Q: The target is a cytochrome c domain-containing protein from Myxococcia.

Target sequence: MLLLPTMSNLAKADPEPKRPPPEAYALHCSGCHRLDGRGIPGIAPDLREIGVLLDVDGGRDYLGRVPGVAQAPVGDADLAALLNWVLTEIAHAPPDPAYTAREIAKLRAHPLRDPLAARRALLDPKP

Starting binder: MKKSDKKVLKYIKDNFGVDPEISYEKEDGYTVSKFSFTTKSGYKYIAFVIYFNNGNVGFSMRDEDDDKAYNFFFFFDFFFDQ

The two are predicted to dock like this:
Amino acid sequence: MLLLPTMSNLAKADPEPKRPPPEAYALHCSGCHRLDGRGIPGIAPDLREIGVLLDVDGGRDYLGRVPGVAQAPVGDADLAALLNWVLTEIAHAPPDPAYTAREIAKLRAHPLRDPLAARRALLDPKP
Amino acid sequence: MKKSDKKVLKYIKDNFGVDPEISYEKEDGYTVSKFSFTTKSGYKYIAFVIYFNNGNVGFSMRDEDDDKAYNFFFFFDFFFDQ
């Protein structure tokens, strides 16, 4: 007699950002990159200058795999919105296409072990 | 108010549109200016300007209601150290 009702009225979890990107940046990123994105020499790169990475092969993937991005304690949709915002508003280099939650999920699954060496290889590849 | 405190205060006002409550702490090895505020999105934050004895100035922010939402400042130092 007792049948468990199907909970079909539960909304599917949509991957939408919960936290506005300016707040997420101040919260998660600015400790190392500073509020203006200038970074800390030898510790955190200057985010105002990272737009050139979108113009090199592998640079788009690098930006989703750097540990500060990949391991941030936020969901994939929030992280994609945050990264798009940083590139657009701090680096003045909107990604085209924008990062999606799905692309971010793929990239962040494989964080870089040595992000400085990877960045150097992208920007100054050896013949 | 110290120079970095003024910059953080202006940032909070300009980017979040709110006036924070400001308090100060002195610890062994550093001093801290604390900025407590609620943004228009309803999130509550505490921002810290940390003045280290070596002259360095740090910035950190926490979500008051979610201790998982903290910056990874200390974690980044290990990945970028040369």
């Amino acid at each position: 007699m007792l049948l468990l009702p199907t909970m079909s009225n539960l909304a599917k979890a949509d991957p939408e950002p919960k936290r506005p990107p300016p707040e997420a940046y101040a919260l998660h990123c600015s400790g190392c990159h500073r509020l203006d994105g200038r970074g800390i020499p030898g510790i955190a790169p200057d985010l105002r200058e990272i737009g050139v990475l979108l113009d090199v092969d592998g640079g788009r993937d690098y930006l989703g795999r750097v540990p500060g991005v990949a391991q941030a304690p936020v969901g994939d949709a929030d992280l994609a919105a945050l990264l798009n915002w940083v590139l657009t508003e701090i680096a003045h280099a909107p990604p085209d296409p924008a990062y999606t939650a799905r692309e971010i999920a793929k990239l962040r699954a494989h964080p870089l072990r040595d992000p400085l060496a990877a960045r150097r290889a992208l920007l100054d590849p050896k013949p | 108010m110290k120079k970095s405190d003024k910059k953080v205060l202006k940032y909070i006002k300009d980017n979040f549109g709110v006036d924070p409550e400001i308090s100060y702490e002195k610890e062994d090895g550093y001093t801290v200016s604390k900025f407590s505020f609620t943004t228009k999105s309803g999130y509550k934050y505490i921002a810290f300007v940390i003045y280290f004895n070596n002259g360095n100035v740090g910035f950190s922010m926490r979500d008051e209601d979610d201790d998982k939402a903290y910056n990874f400042f200390f974690f980044f130092d290990f990945f970028f150290d040369q």

A: All structures and binding outcomes here are computed predictions, not measurements.

Q: With the starting binder as the reference, what does Y45K+F59T+F80Y do?

A: On binder strand 3, Tyr45 hydrogen-bonds to target Arg19 and Glu23. Phe59, on strand 4, rests against target Ser30 and Leu35, and loop residue Phe80 against target Pro45. The variant scores below the reference, with no reliable pose. Losing two aromatic rings from the sheet may be responsible.

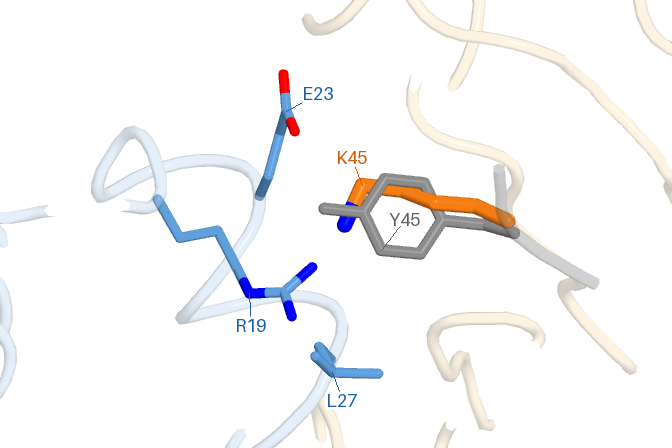
Y45K overlaid on the reference pose, with the old side chain gray, the new one orange, and target Arg19, Glu23 and Leu27 blue. Dashes in these pictures mark polar contacts in a single prediction; the discussion ignores those that don't recur across predictions.

Q: What about F59N+F73L?

A: Phe59 covers target Ser30 and Leu35, while loop residue Phe73 has no steady partner. This pair scores below the reference and cannot be placed confidently. Polar asparagine probably suits the target leucine poorly.

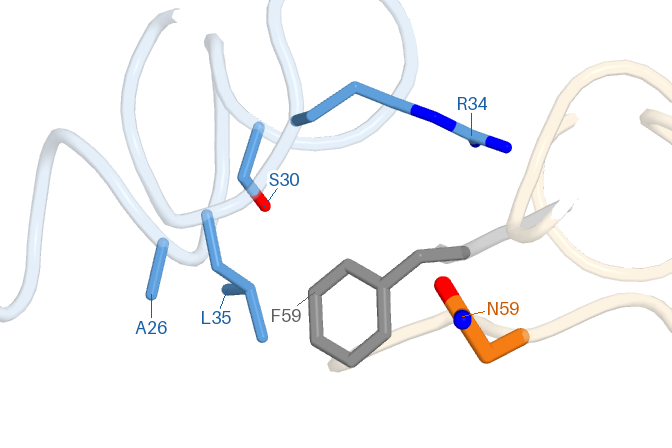
F59N beside target Ser30 and Leu35.

Q: And Y45Q+A69G+F75Y?

A: Tyr45 bonds to target Arg19 and Glu23. In the binder's loop, Ala69 touches target Leu27 and Phe75 has no lasting contact. The result is below the reference, its pose uncertain. Glutamine can hydrogen-bond, but may lack tyrosine's reach and packing surface.

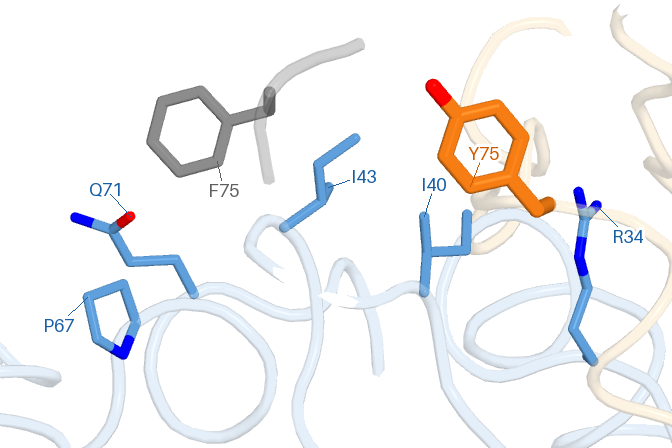
F75Y overlaid near target Arg34, Ile40 and Ile43.

Q: How does R62F+F79I fare?

A: Arg62, on strand 4, only grazes target Leu27; loop residue Phe79 lies against target Pro67 and Pro115. The variant scores far below the reference. No dependable pose emerges, and the old contacts do not explain so large a drop.

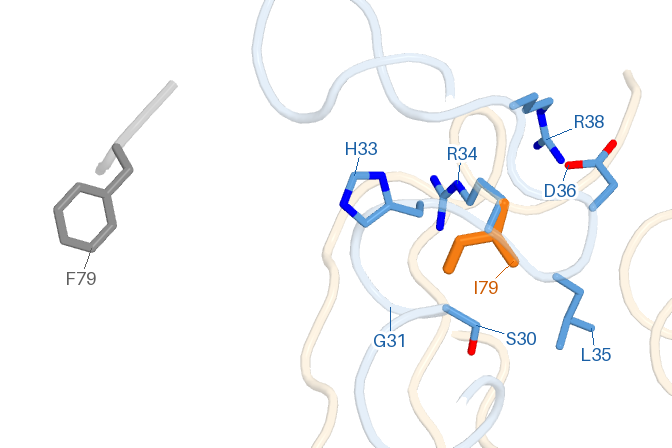
F79I overlaid near target His33, Arg34 and Arg38.

Q: What happens with S41V+K68F?

A: Both sit in loops. Ser41 touches target Pro20 and hydrogen-bonds to target Glu23, while Lys68 has no regular partner. The pair scores below the reference, with its placement unresolved. Valine lacks the hydroxyl for that bond, a plausible cost.

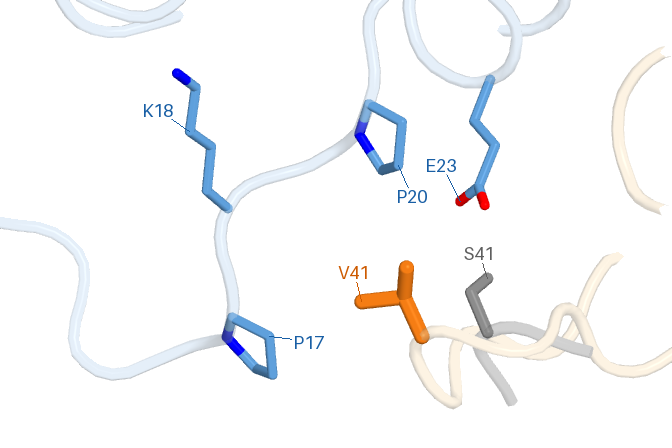
S41V beside target Pro20 and Glu23.

Q: And F59L+A69S?

A: Phe59 meets target Ser30 and Leu35, and Ala69 meets target Leu27. This scores below the reference and yields no trustworthy pose. A smaller side chain at 59 and a more polar one at 69 could each weaken hydrophobic packing.

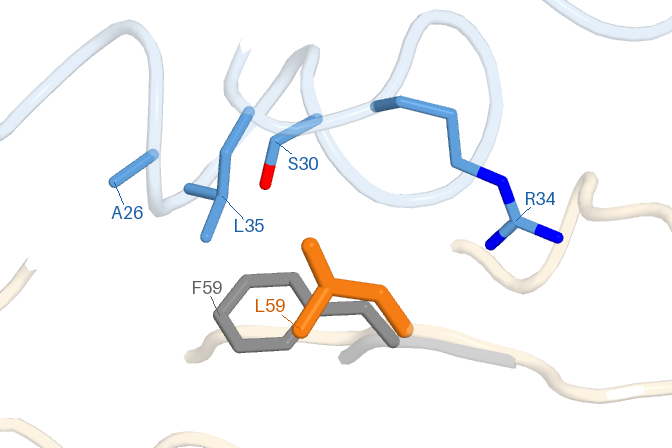
F59L overlaid near target Ser30 and Leu35.

Q: What comes of M61I+F72L?

A: Met61, on strand 4, lies over target Ala26 and Leu27; loop residue Phe72 touches target Pro73. The variant lands below the reference, without a clear pose. Branched isoleucine may fit less readily than flexible methionine, though either mutation could be responsible.

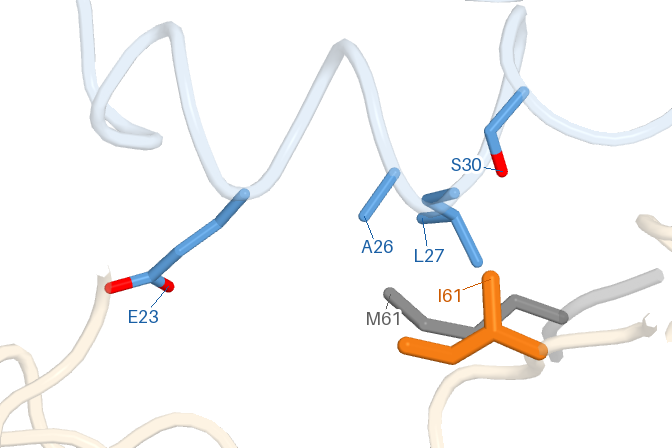
M61I beside target Ala26 and Leu27.

Q: How about D63Y+F73L?

A: Asp63, on strand 4, forms a salt bridge with target Arg19 and touches target Leu27. Phe73 has no stable contact. This variant scores far below the reference. Its geometry is uncertain, but losing the charge opposite the arginine is a likely cause.

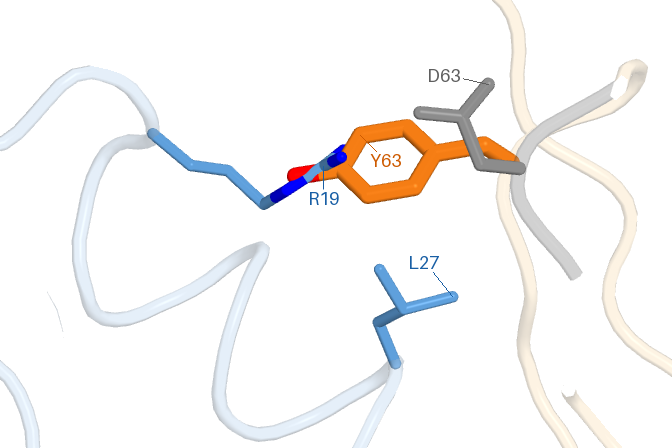
D63Y overlaid near target Arg19 and Leu27.

Q: What does Y11H+F76L give?

A: Tyr11, in helix 1, leans on target Leu35, and loop residue Phe76 on target His33 and Gly68. Together the mutations score below the reference, leaving the pose unsettled. Both shrink the side chain, perhaps leaving gaps.

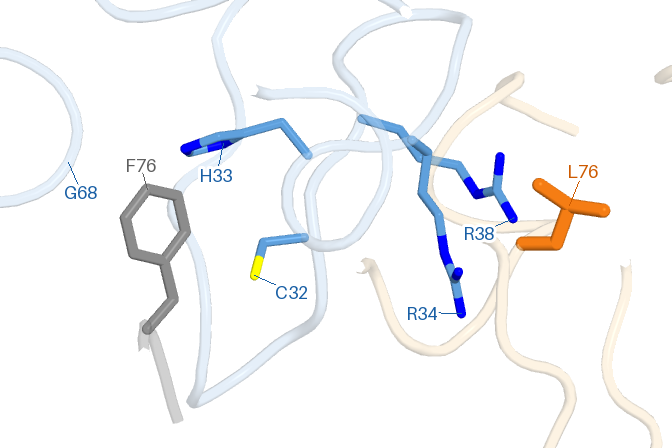
F76L overlaid near target His33 and Gly68.

Q: And F16Y+N71F+F80D?

A: Phe16, in helix 1, contacts target Pro22 and Glu23. Loop residues Asn71 and Phe80 touch target His28 and Pro45, respectively. The variant scores below the reference. Without a reliable pose, the contacts cannot single out a cause.

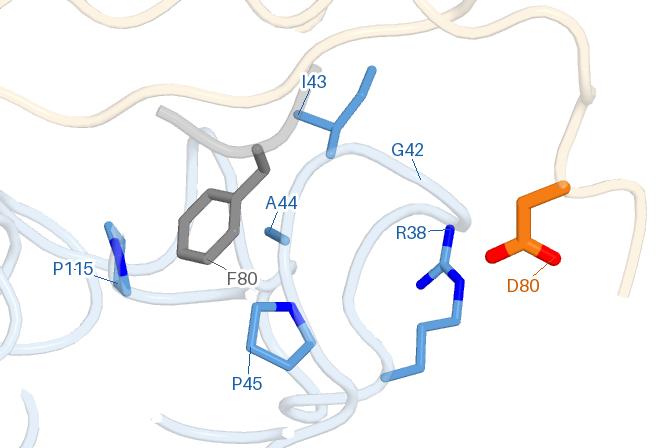
F80D overlaid near target Ile43 and Pro45.

Q: Where does S41R+G58W+F75S come out?

A: Ser41 contacts target Pro20 and Glu23, Gly58 on strand 4 brushes target Arg34, and Phe75 has no steady partner. It comes out below the reference, with no convincing placement. Bulky residues replacing two small ones may crowd the interface.

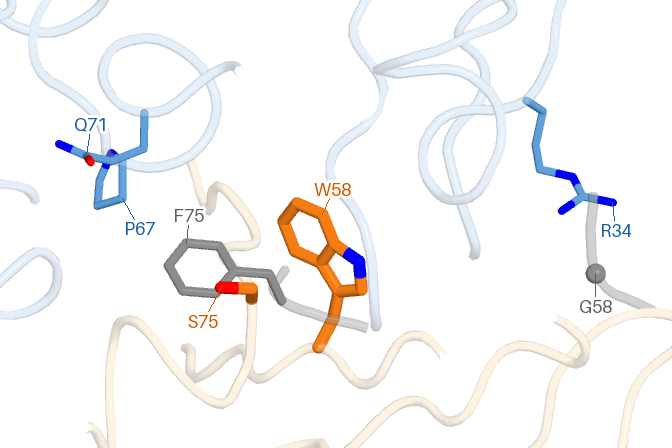
F75S and G58W with target Arg34, Pro67 and Gln71.

Q: What about Y43D+N71F?

A: Tyr43, on strand 3, rests on target Arg19, and Asn71 on target His28. The variant scores about level with the reference and is not kept. It adopts a different pose: binder Asp43 forms a salt bridge with target Arg120 but approaches the target's like-charged Asp114, while binder Phe71 meets target Pro67, Pro115 and Leu116. Gains and losses may cancel.

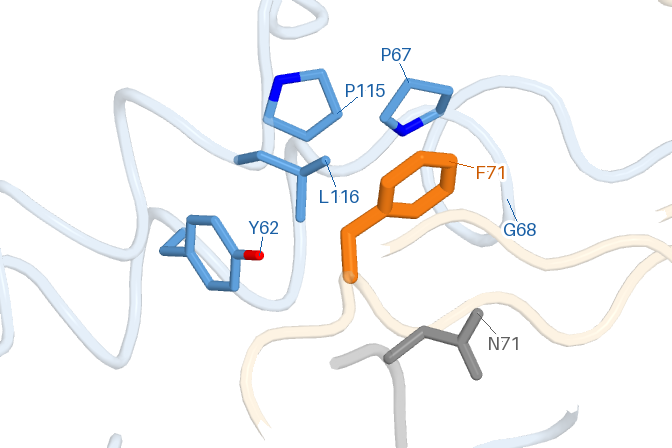
N71F near target Pro67, Pro115 and Leu116, with the old binder overlaid on the new pose.

Q: And D63E+N71P+F78E?

A: Asp63 pairs with target Arg19 and touches target Leu27, Asn71 meets target His28, and loop residue Phe78 has no lasting contact. This variant scores above the reference and replaces it. The pose shifts, with Glu63 keeping the salt bridge while Pro71 and Glu78 make no steady contact. The longer acid or a reshaped loop might help, but their effects cannot be separated.

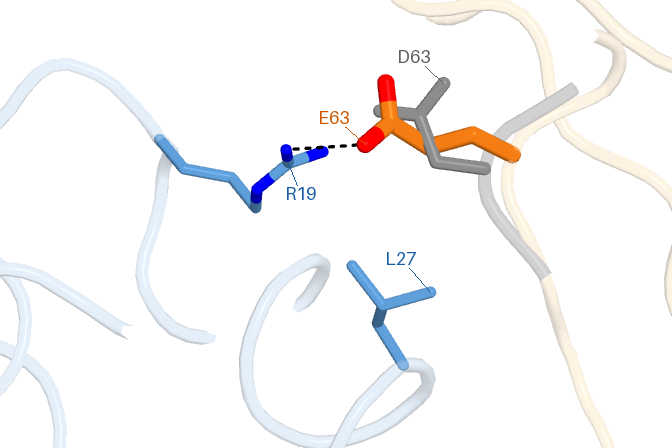
D63E beside target Arg19 and Leu27.

Q: What does V57L+F59L do to this reference?

A: On strand 4, Val57 now lacks a steady partner, and Phe59 touches target Leu35. The pair scores far below the reference and has no dependable pose. Leucine may not reproduce the ring's packing, and it favors strands less than valine does.

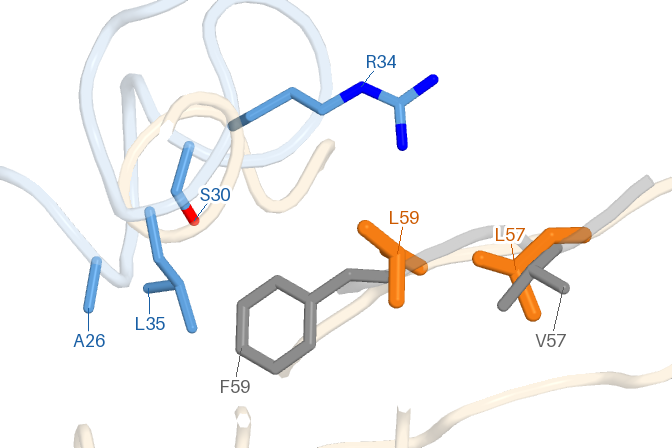
F59L and V57L overlaid near target Arg34 and Leu35.

Q: How does F59L+R62K+F75M fare?

A: Phe59 sits on target Leu35, Arg62 skims target Leu27, and Phe75 has no regular contact. The result is far below the reference, its placement unresolved. Every variant replacing Phe59 has fallen, suggesting the ring matters, although none changes it alone.

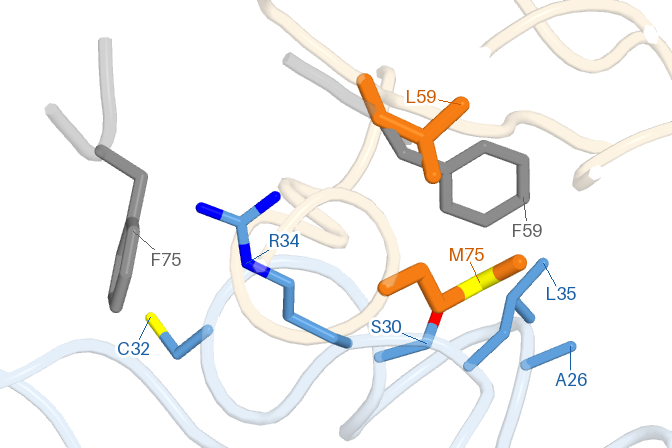
F59L and F75M overlaid near target Ser30, Arg34 and Leu35.

Q: And F74P+F76K?

A: In the binder's loop, Phe74 has no stable partner and Phe76 touches target Ile40. Scoring far above the reference, this becomes the new one. Neither new residue holds a target contact, but binder Tyr70 gains packing against target Leu27 and His28, and binder Phe72 against target Gly31. The benefit is probably indirect, through a rearranged loop.

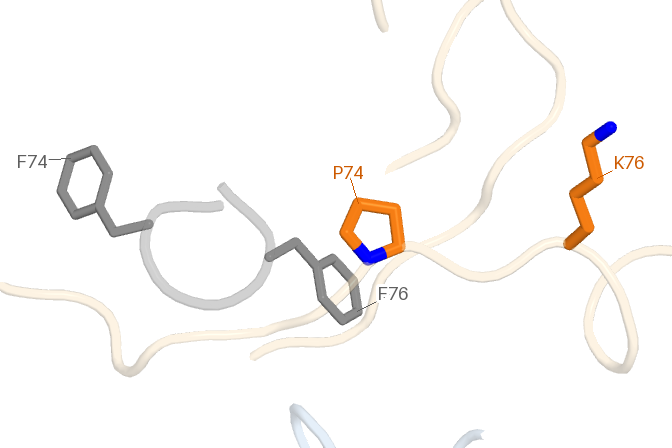
F76K and F74P, with the old binder overlaid on the new pose and no target residue near enough to draw.

Q: What happens with N15M+F79D?

A: Neither Asn15, in helix 1, nor loop residue Phe79 steadily touches the target in this reference. The variant scores above it and is carried forward. Met15 nestles against target Pro22 and Trp85, and Asp79 makes a backbone hydrogen bond with target Arg38, while binder Phe75 loses contact with target Pro41. Either the added hydrophobic packing or the new bond could explain the gain.

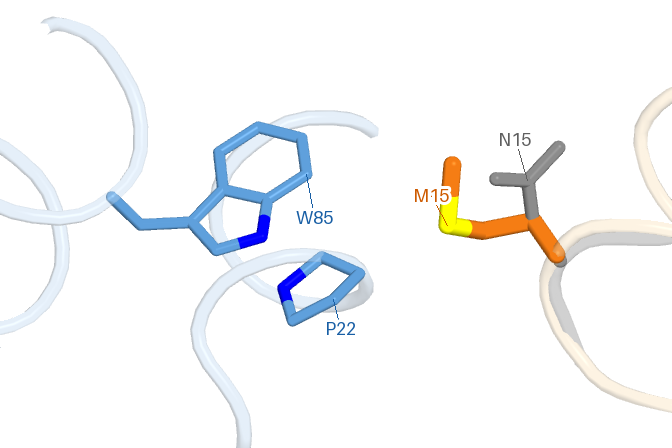
N15M beside target Pro22 and Trp85.

Q: How about T39S+Y43K?

A: Thr39, on strand 2, both hydrogen-bonds to and packs against target Glu23; Tyr43 rests on target Arg19. This pair scores below the reference. Ser39 keeps the bond but loses the packing, and Lys43 still touches the arginine. The missing methyl group or the neighboring positive charges may be the cost.

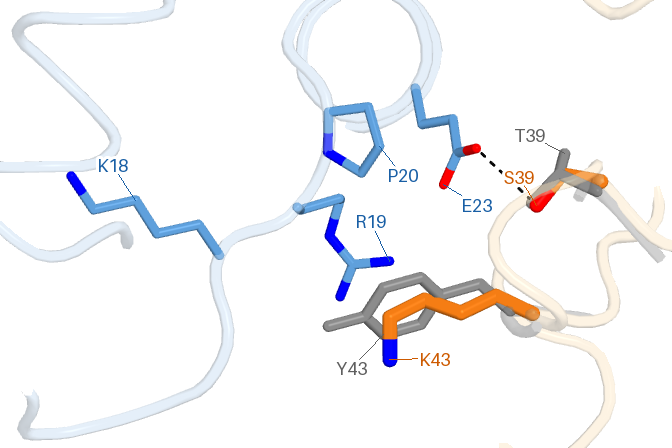
Y43K and T39S beside target Arg19 and Glu23.

Q: Which design is best overall?

A: The one carrying N15M+D63E+N71P+F74P+F76K+F78E+F79D, which scores far above the start and has a confidently predicted interface.

Final binder: MKKSDKKVLKYIKDMFGVDPEISYEKEDGYTVSKFSFTTKSGYKYIAFVIYFNNGNVGFSMREEDDDKAYPFFPFKDEDFDQ

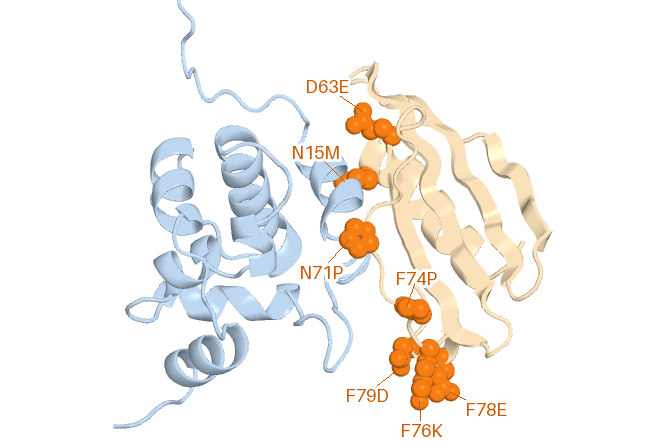
The final complex, with the target pale blue, the binder pale orange and mutated side chains as orange spheres.

Q: What does this target want from a binder?

A: The predictions favor a polar network around target Arg19 and Glu23: an acid at binder position 63, hydroxyls from Thr39, Ser41 and Tyr45, and Tyr43 lying against the arginine.

They also favor hydrophobic cover nearby. Binder Met15 and Phe16 meet target Pro22, binder Met61 and Tyr70 meet target Leu27, and binder Tyr11 and Phe59 meet target Leu35. In the binder's long loop, Phe72, Phe73 and Phe75 between them contact target Gly31, Arg34, Ile40 and Ile43, while prolines at 71 and 74 and charged residues at 76, 78 and 79 accompany the gains.

The predictions argue against removing the rings at binder positions 45 and 59, the hydroxyl at 41 or the charge at 63, and against placing lysine beside target Arg19. Because every variant combines mutations, each of these preferences remains an inference.